# Designing a nanobody against cytidine deaminase

Target, cytidine deaminase: MDIKKDNAMYMQIAQIAANRSYAQRLKVGCVIVKNNSIISFGWNGMPTGYDNCCEIEVDGKLVTRPEVQHAELNAISKLAYNGYSSHGASIYITHSPCMHCSLLIQKCGIEAVYYHEIYRDDSGLKFLRAAGIHVEQL

Starting nanobody (both chains are numbered sequentially): QVQLQESGGGLVQAGGSLRLSCAASGSIEDPILFGWYRQAPGKQREFVAISLEELTFYAGSVKGRFTISRDNAKNTVYLQMNSLEPEDTAVYYCNVFDSGDAYWGQGTQVTVSA

Co-folded model of the target and the binder:
């Protein structure tokens, strides 16, 4: 019961983090938790030193710029930058991770993945489950 | 970089109250999440309260007794602790996330005597 209340809180925090994204097509947020503490959070966006515009117009359609970093990458990379380990952590993501982010999550030793919505496909989720990582929709 | 200055800890009798403060200073850009955590001897650290924009979150063990608040103009977060119990004895840590980077205080001891 308390664990389920904590999961709902962390997902709500991830959703608020998503609102900080300047992406027009999709705003994604995530929170990384270890030892009952938030140790990182992030949202999708342009790298440091770039303008905040995440899309360009190509043939009348908005296309996400290739430099846009996923929320999971931003949150995990901040831990690495600051010398902290994600080993044994849980990650809460507003949208299901893609295959590339799922590979990163597994390699960083994250043990549980919570997501709210499936985005595009579930190949990342299937990989994570096959790798023995706890995966749960909230 | 951000520096955190904690104050307000100490010794109090059961049933009493304390108010903790945590002031953030330095190169503060976007301090969007403030938190209070505690760790008693021999136990895991646990979250106590989180302030994020207009929302607050509390651990079940402190809900109704503790209140987190903040003064954005001073970049300061507070923890009002009422109806204190011996089980609230712990080192209390504040943290802030400024533009997604985590900063932690050194902790302040709260001791609640029977």
């Amino acid at each position: 019961m308390d664990i389920k209340k904590d999961n709902a809180m962390y997902m709500q925090i991830a959703q608020i983090a998503a609102n900080r994204s300047y992406a027009q097509r999709l705003k994604v947020g995530c929170v990384i938790v270890k030892n009952n503490s938030i140790i990182s959070f992030g949202w999708n966006g342009m790298p440091t030193g770039y303008d905040n515009c995440c899309e360009i117009e190509v043939d009348g359609k908005l296309v996400t710029r290739p430099e846009v970093q996923h929320a999971e990458l931003n949150a995990i990379s901040k831990l690495a930058y600051n010398g902290y380990s994600s080993h044994g952590a849980s990650i809460y993501i507003t949208h299901s991770p893609c295959m590339h982010c799922s590979l990163l999550i597994q390699k960083c030793g994250i043990e549980a993945v919570y997501y709210h919505e499936i985005y595009r496909d579930d190949s990342g989720l299937k990989f994570l489950r096959a790798a023995g990582i706890h995966v749960e929709q909230l | 970089q951000v520096q955190l200055q904690e104050s307000g800890g100490g010794l109090v009798q059961a049933g009493g109250s304390l108010r903790l403060s945590c002031a953030a200073s330095g190169s503060i850009e976007d301090p969007i999440l403030f938190g209070w955590y505690r760790q008693a001897p021999g136990k895991q650290r646990e979250f106590v309260a989180i302030s994020l924009e207009e929302l607050t979150f509390y651990a079940g063990s402190v809900k109704g007794r503790f209140t987190i608040s903040r003064d954005n103009a001073k970049n300061t977060v507070y923890l009002q602790m009422n109806s204190l119990e011996p089980e609230d004895t712990a080192v209390y840590y504040c943290n802030v996330f400024d533009s997604g980077d985590a900063y932690w205080g050194q902790g302040t001891q709260v001791t609640v005597s029977a």

All structures and effects described here come from computation and have not been checked by experiment.

## Around the target's Ile13, Ile16 and Phe41

Q: What happens with methionine in place of the nanobody's Leu33 and Ile50, asparagine in place of Phe57 and isoleucine in place of Phe97?

A: Predicted binding is much weaker, and no reliable complex emerges. In the parent sequence, Ile50 and Phe57 cover the target helix around Ile13, Leu33 meets target Phe41, and Phe97 lies along the target strand from Ile38 to Phe41. Removing both aromatic rings may cost too much hydrophobic contact.

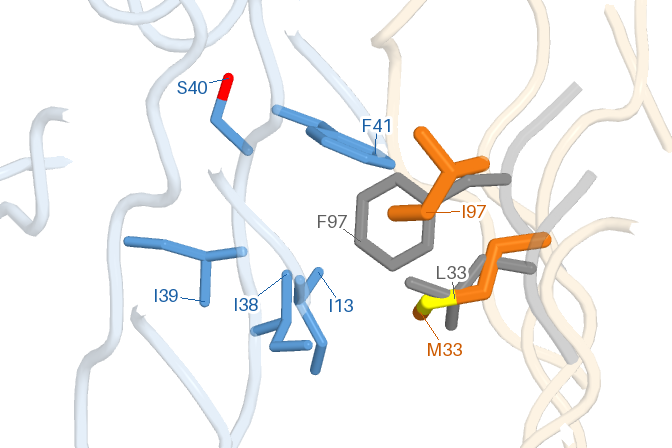
Isoleucine in place of Phe97 and methionine in place of Leu33 near target Ile13 and Ile38 to Phe41, with old side chains gray, new ones orange and the target blue. These views use one predicted model apiece and draw its polar contacts as dashes; only those that persist from model to model count as bonds in the text.

Q: How about valine in place of Ile50, methionine in place of Leu52, phenylalanine in place of Leu55 and threonine in place of Phe97?

A: The modelled interaction gets much weaker. Phe55 still meets target Ile16, but Val50 only grazes target Ile13, and Met52 trades Ile13 for Ala17. Small, polar Thr97 reaches only Phe41 on the target strand. Thinner coverage of both surfaces probably explains the loss.

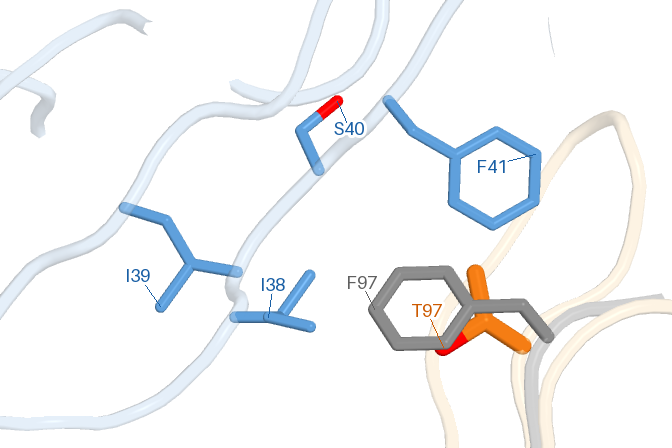
Threonine in place of Phe97, beside target Ile38 to Phe41.

Q: What follows from threonine in place of Ile32, arginine in place of Glu53, and lysine in place of Leu55 and Gly100?

A: This mutant underperforms in silico. Glu53 forms a salt bridge with target Arg20, whereas Arg53 brings a like charge close to it, a plausible penalty. Thr32 gains a hydrogen bond to Arg20, Lys55 stays against target Ile16, and Lys100 reaches target Pro47 and Thr48. The nanobody also shifts, complicating any single explanation.

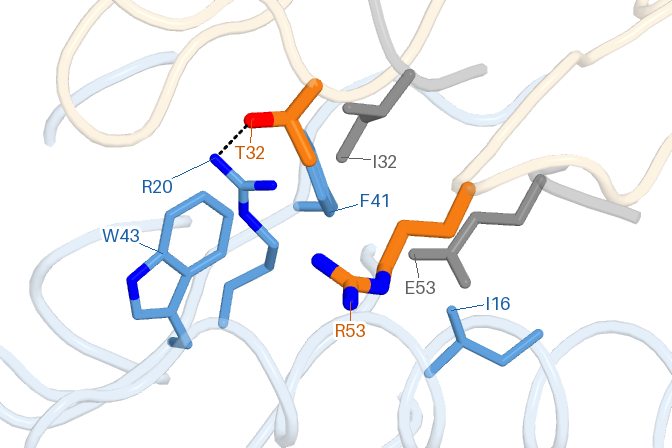
Threonine in place of Ile32 and arginine in place of Glu53, with target Ile16, Arg20, Phe41 and Trp43.

Q: What about glutamate in place of Asp30, serine in place of Phe97, leucine in place of Gly100 and glycine in place of Ala102?

A: Together they are predicted to weaken binding greatly, leaving no dependable pose. The parent's Gly100 and Ala102 hardly contact the target, and glutamate preserves Asp30's charge. The likeliest cause is Ser97, which is too small to cover the target strand as phenylalanine does.

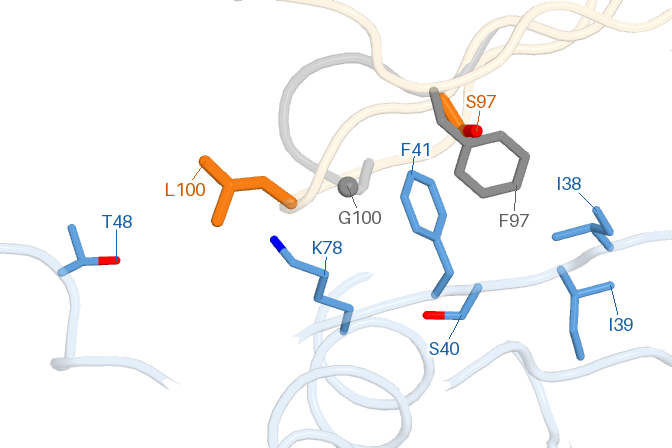
Serine in place of Phe97 and leucine in place of Gly100, overlaid on the parent's pose near target Ile38 to Phe41, Thr48 and Lys78.

Q: And glutamate in place of Asp30 alone?

A: Predicted binding is essentially unchanged, so the parent sequence stays. Either acid forms the salt bridge with target Arg20, suggesting that the previous loss came from the accompanying substitutions.

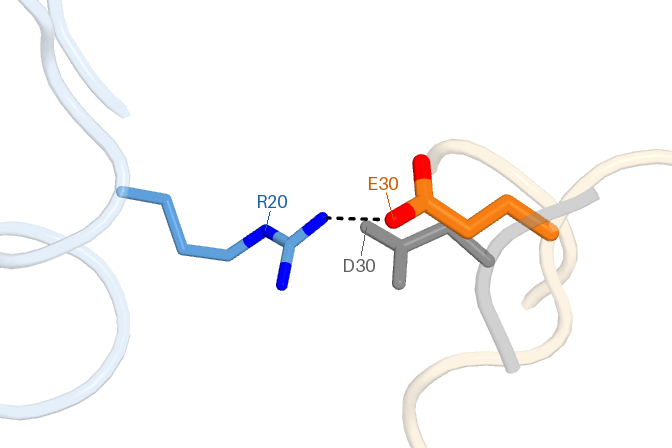
Glutamate in place of Asp30, beside target Arg20.

Q: What comes of phenylalanine in place of Leu33, tyrosine in place of Leu52, leucine in place of Asn95 and valine in place of Phe97?

A: The mutant underperforms badly in silico, with no trustworthy docking. Asn95 has no lasting target contact to lose. Valine may cover too little of the target strand, while the new rings may crowd target Phe41, Ile13 and Ile16, where the leucines fit.

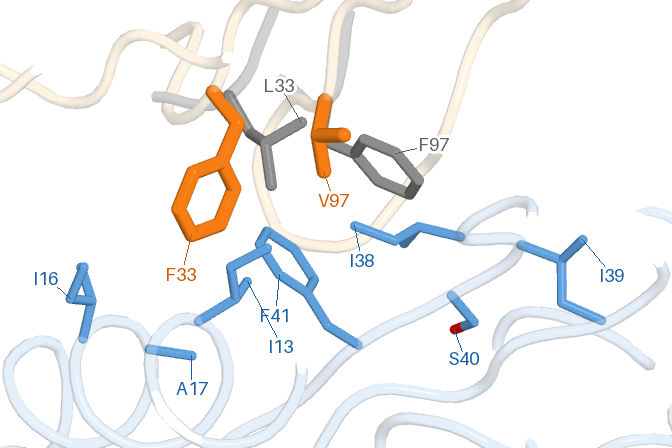
Valine in place of Phe97 and phenylalanine in place of Leu33, near target Ile13, Ile16, Ala17 and Ile38 to Phe41.

## The target helix from Met9 to Arg20

Q: What does tyrosine in place of Leu55 do?

A: Predicted binding is stronger, and this mutant becomes the parent sequence. Both side chains, in CDR2, rest against target Ile16. The broad ring may cover it better, though the contacts alone do not explain the gain.

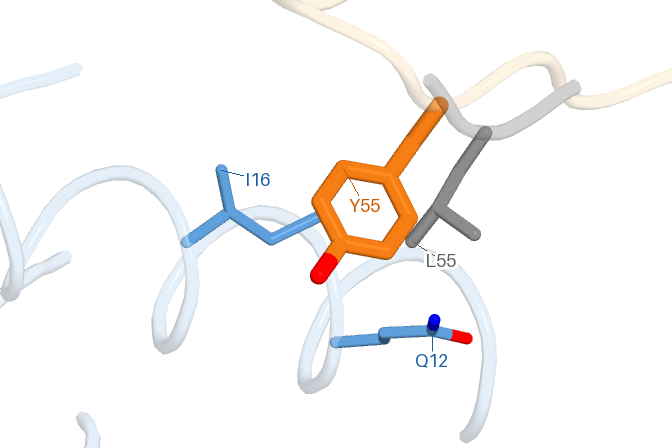
Tyrosine in place of Leu55, with target Gln12 and Ile16.

Q: How does the nanobody fare with tryptophan in place of Asp30 and Leu52, leucine in place of Ile32 and valine in place of Phe57?

A: Predicted binding is far weaker, and the model cannot place the nanobody with confidence. Trp30 cannot form a salt bridge with target Arg20, Trp52 may be too bulky beside target Ile13 and Ile16, and Val57 probably cannot span the target's Met9 to Ile16 as phenylalanine does. Their separate effects are unknown.

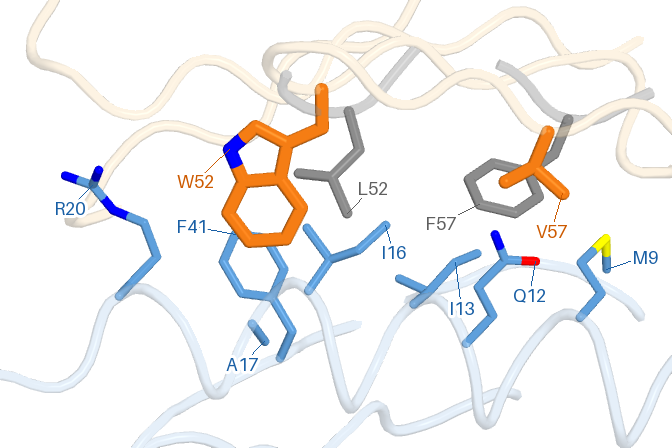
Tryptophan in place of Leu52 and valine in place of Phe57, with target Met9, Gln12, Ile13, Ile16, Arg20 and Phe41.

Q: What about methionine in place of Ile32, Leu52 and Phe97, with arginine in place of Tyr55?

A: This mutant outperforms the parent sequence in silico and replaces it. Met32 keeps the contacts with target Arg20, Phe41 and Trp43, and Met97 still spans the target strand. Met52 holds target Ile13 and Ile16 while adding Ala17 and Phe41, linking helix and strand. Arg55 stays on Ile16 and hydrogen-bonds to target Gln12.

Long, flexible methionines may mould well to this surface, but no substitution can take the credit alone. Met52 also appeared in the much poorer mutant carrying Thr97, so context seems to matter.

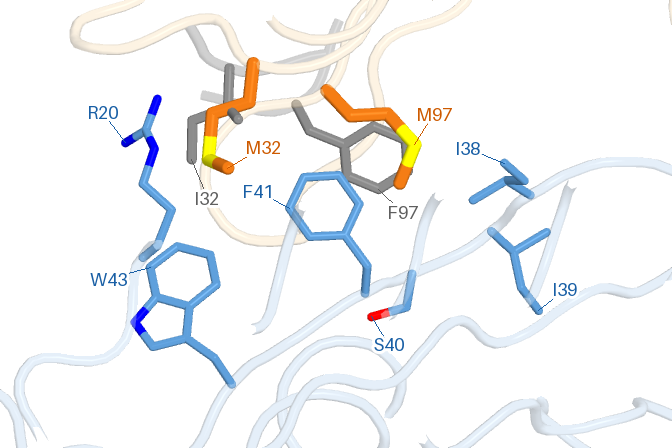
Methionine in place of Phe97 and Ile32, with target Arg20, Ile38 to Phe41 and Trp43.

## The target strand and the area around Lys78

Q: What is the effect of tryptophan in place of Met97?

A: The modelled interaction gets weaker. Tryptophan touches the same target residues, but nanobody Tyr37 and Arg45 lose their hydrogen bonds to target Ile38 and Asn36, and Met52 loses target Phe41. The large ring probably pushes its neighbours away from the target.

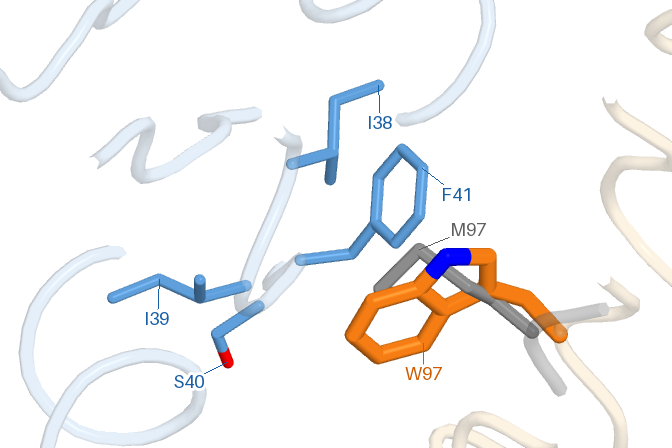
Tryptophan in place of Met97, beside target Ile38 to Phe41.

Q: And tryptophan in place of Gly100?

A: Predicted binding stays about level, and the substitution is not kept. Gly100, in CDR3, only skims the target. Trp100 makes a backbone hydrogen bond to target Asn82, while nanobody Asp101 loses its own bond to that residue. Other contacts appear, including nanobody Ser99 against target Trp43, without net benefit.

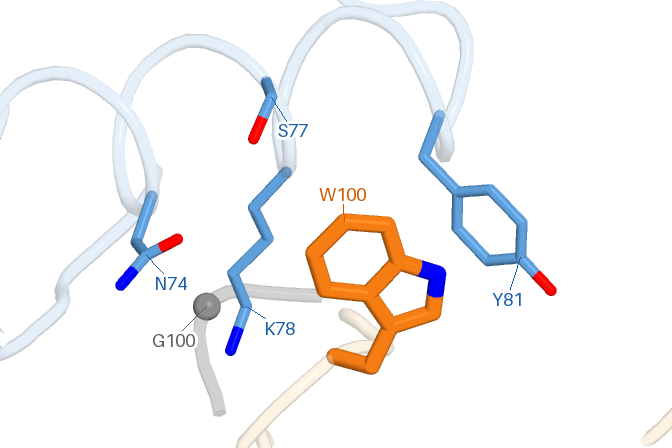
Tryptophan in place of Gly100, with the parent overlaid on the new pose near target Asn74, Ser77, Lys78 and Tyr81.

## Polar contacts with the target

Q: What results from asparagine in place of Asp30, tyrosine in place of Leu33 and Phe57, and aspartate in place of Ser99?

A: The combination is predicted to weaken binding. Tyr33 adds contact with target Ile38, and Asp99 swaps a backbone hydrogen bond to target Lys78 for a salt bridge. Tyr57 hydrogen-bonds to target Gln12 but leaves Ile16, Asn30 loses target Arg20, and Met97 loses target Ser40. The new contacts apparently do not repay those lost.

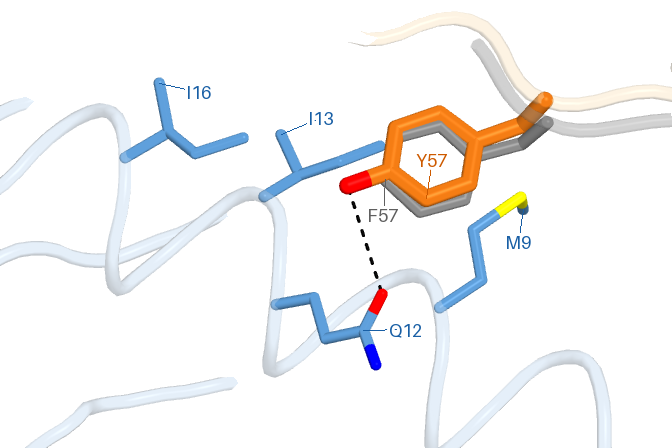
Tyrosine in place of Phe57, with target Met9, Gln12, Ile13 and Ile16.

Q: What does serine in place of Asp30 change?

A: The modelled interaction is about as strong as before, and Asp30 stays. Serine gives up the salt bridge and just brushes target Arg20. That bridge therefore seems dispensable, and its loss is unlikely to explain the previous result alone.

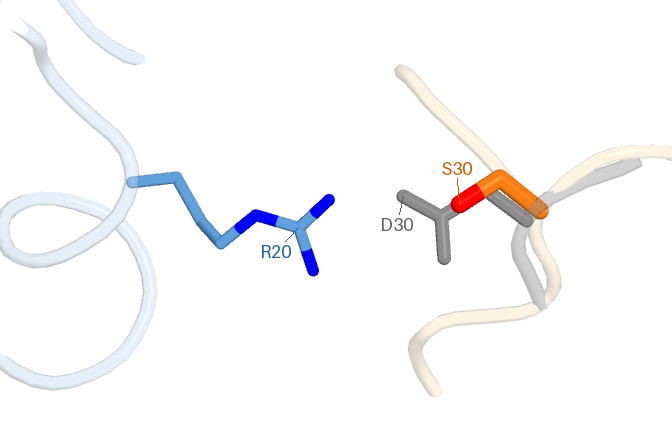
Serine in place of Asp30, beside target Arg20.

Q: And serine in place of Asp101?

A: Predicted binding hardly moves, so the parent sequence stands. The hydrogen bond to target Asn82 disappears, while nanobody Leu33 gains target Ile38 and Met52 loses target Phe41. The bond appears to contribute little.

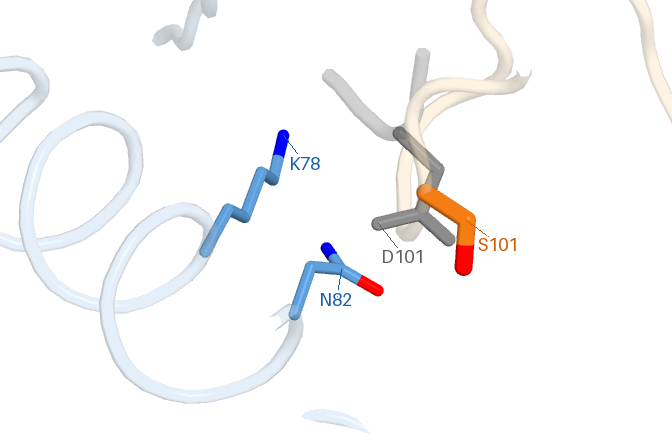
Serine in place of Asp101, with target Lys78 and Asn82.

Q: What happens with tyrosine in place of Arg55?

A: The mutant matches the parent sequence in silico, and arginine remains. Tyrosine keeps target Ile16 but lacks the hydrogen bond to target Gln12. This suggests that the earlier joint gain came mainly from one or more of the methionines.

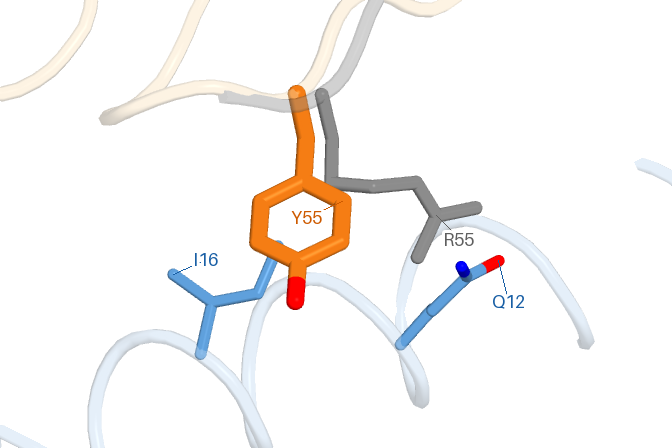
Tyrosine in place of Arg55, with target Gln12 and Ile16.

Q: What about arginine in place of Met32, isoleucine in place of Glu53, glutamate in place of Arg55 and aspartate in place of Ser99?

A: Predicted binding is much weaker, and the nanobody docks differently. Arg32 and Ile53 leave target Arg20 and scarcely reach the area around target Asn82. Glu55 moves from target Ile16 to Phe41, Trp43 and Lys78, and Asp99 has no stable partner. Putting a positive charge near Arg20 while removing an acid may disfavor the original pose.

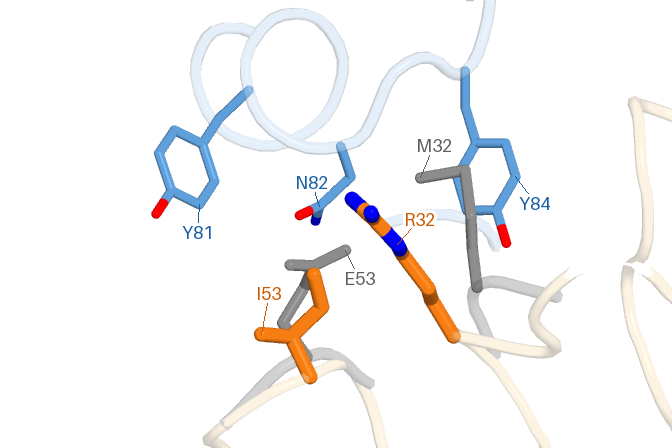
Arginine in place of Met32 and isoleucine in place of Glu53, with the parent overlaid on the new pose near target Tyr81, Asn82 and Tyr84.

## What this target wants from a binder

The best design carries Met32, Met52, Arg55 and Met97. Its predicted binding is far stronger than the starting nanobody's, and its interface is modelled with confidence.

Final sequence: QVQLQESGGGLVQAGGSLRLSCAASGSIEDPMLFGWYRQAPGKQREFVAISMEERTFYAGSVKGRFTISRDNAKNTVYLQMNSLEPEDTAVYYCNVMDSGDAYWGQGTQVTVSA

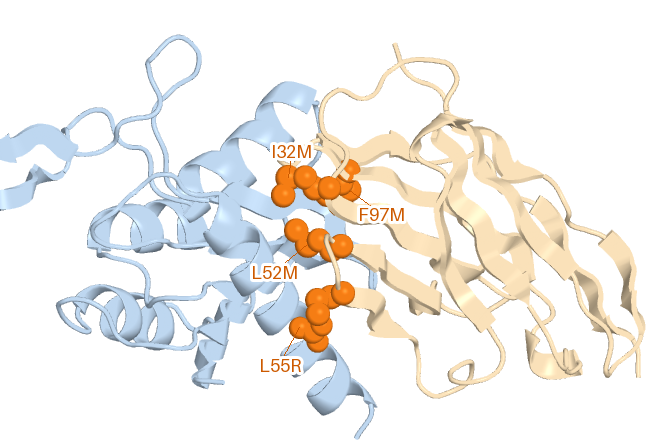
The final complex, with the target pale blue, the nanobody pale orange and side chains that differ from the start as orange spheres.

The predictions favor hydrophobic coverage of the target's Met9, Ile13 and Ile16 and its strand from Ile38 to Phe41. On the nanobody, methionine or phenylalanine suits position 97. Tryptophan there weakens predicted binding, and every mutant with a shorter residue there fares poorly, though always alongside other substitutions.

They also favor flexible hydrophobic side chains at nanobody positions 32 and 52, tyrosine or arginine at 55, and keeping Leu33, Ile50, Phe57 and the acidic Glu53. The tested single substitutions at 30, 100 and 101 make little difference. Mutants with large rings at 52, smaller residues at 57 or positive charges facing target Arg20 all underperform in silico, so these are best avoided, although none was tested alone.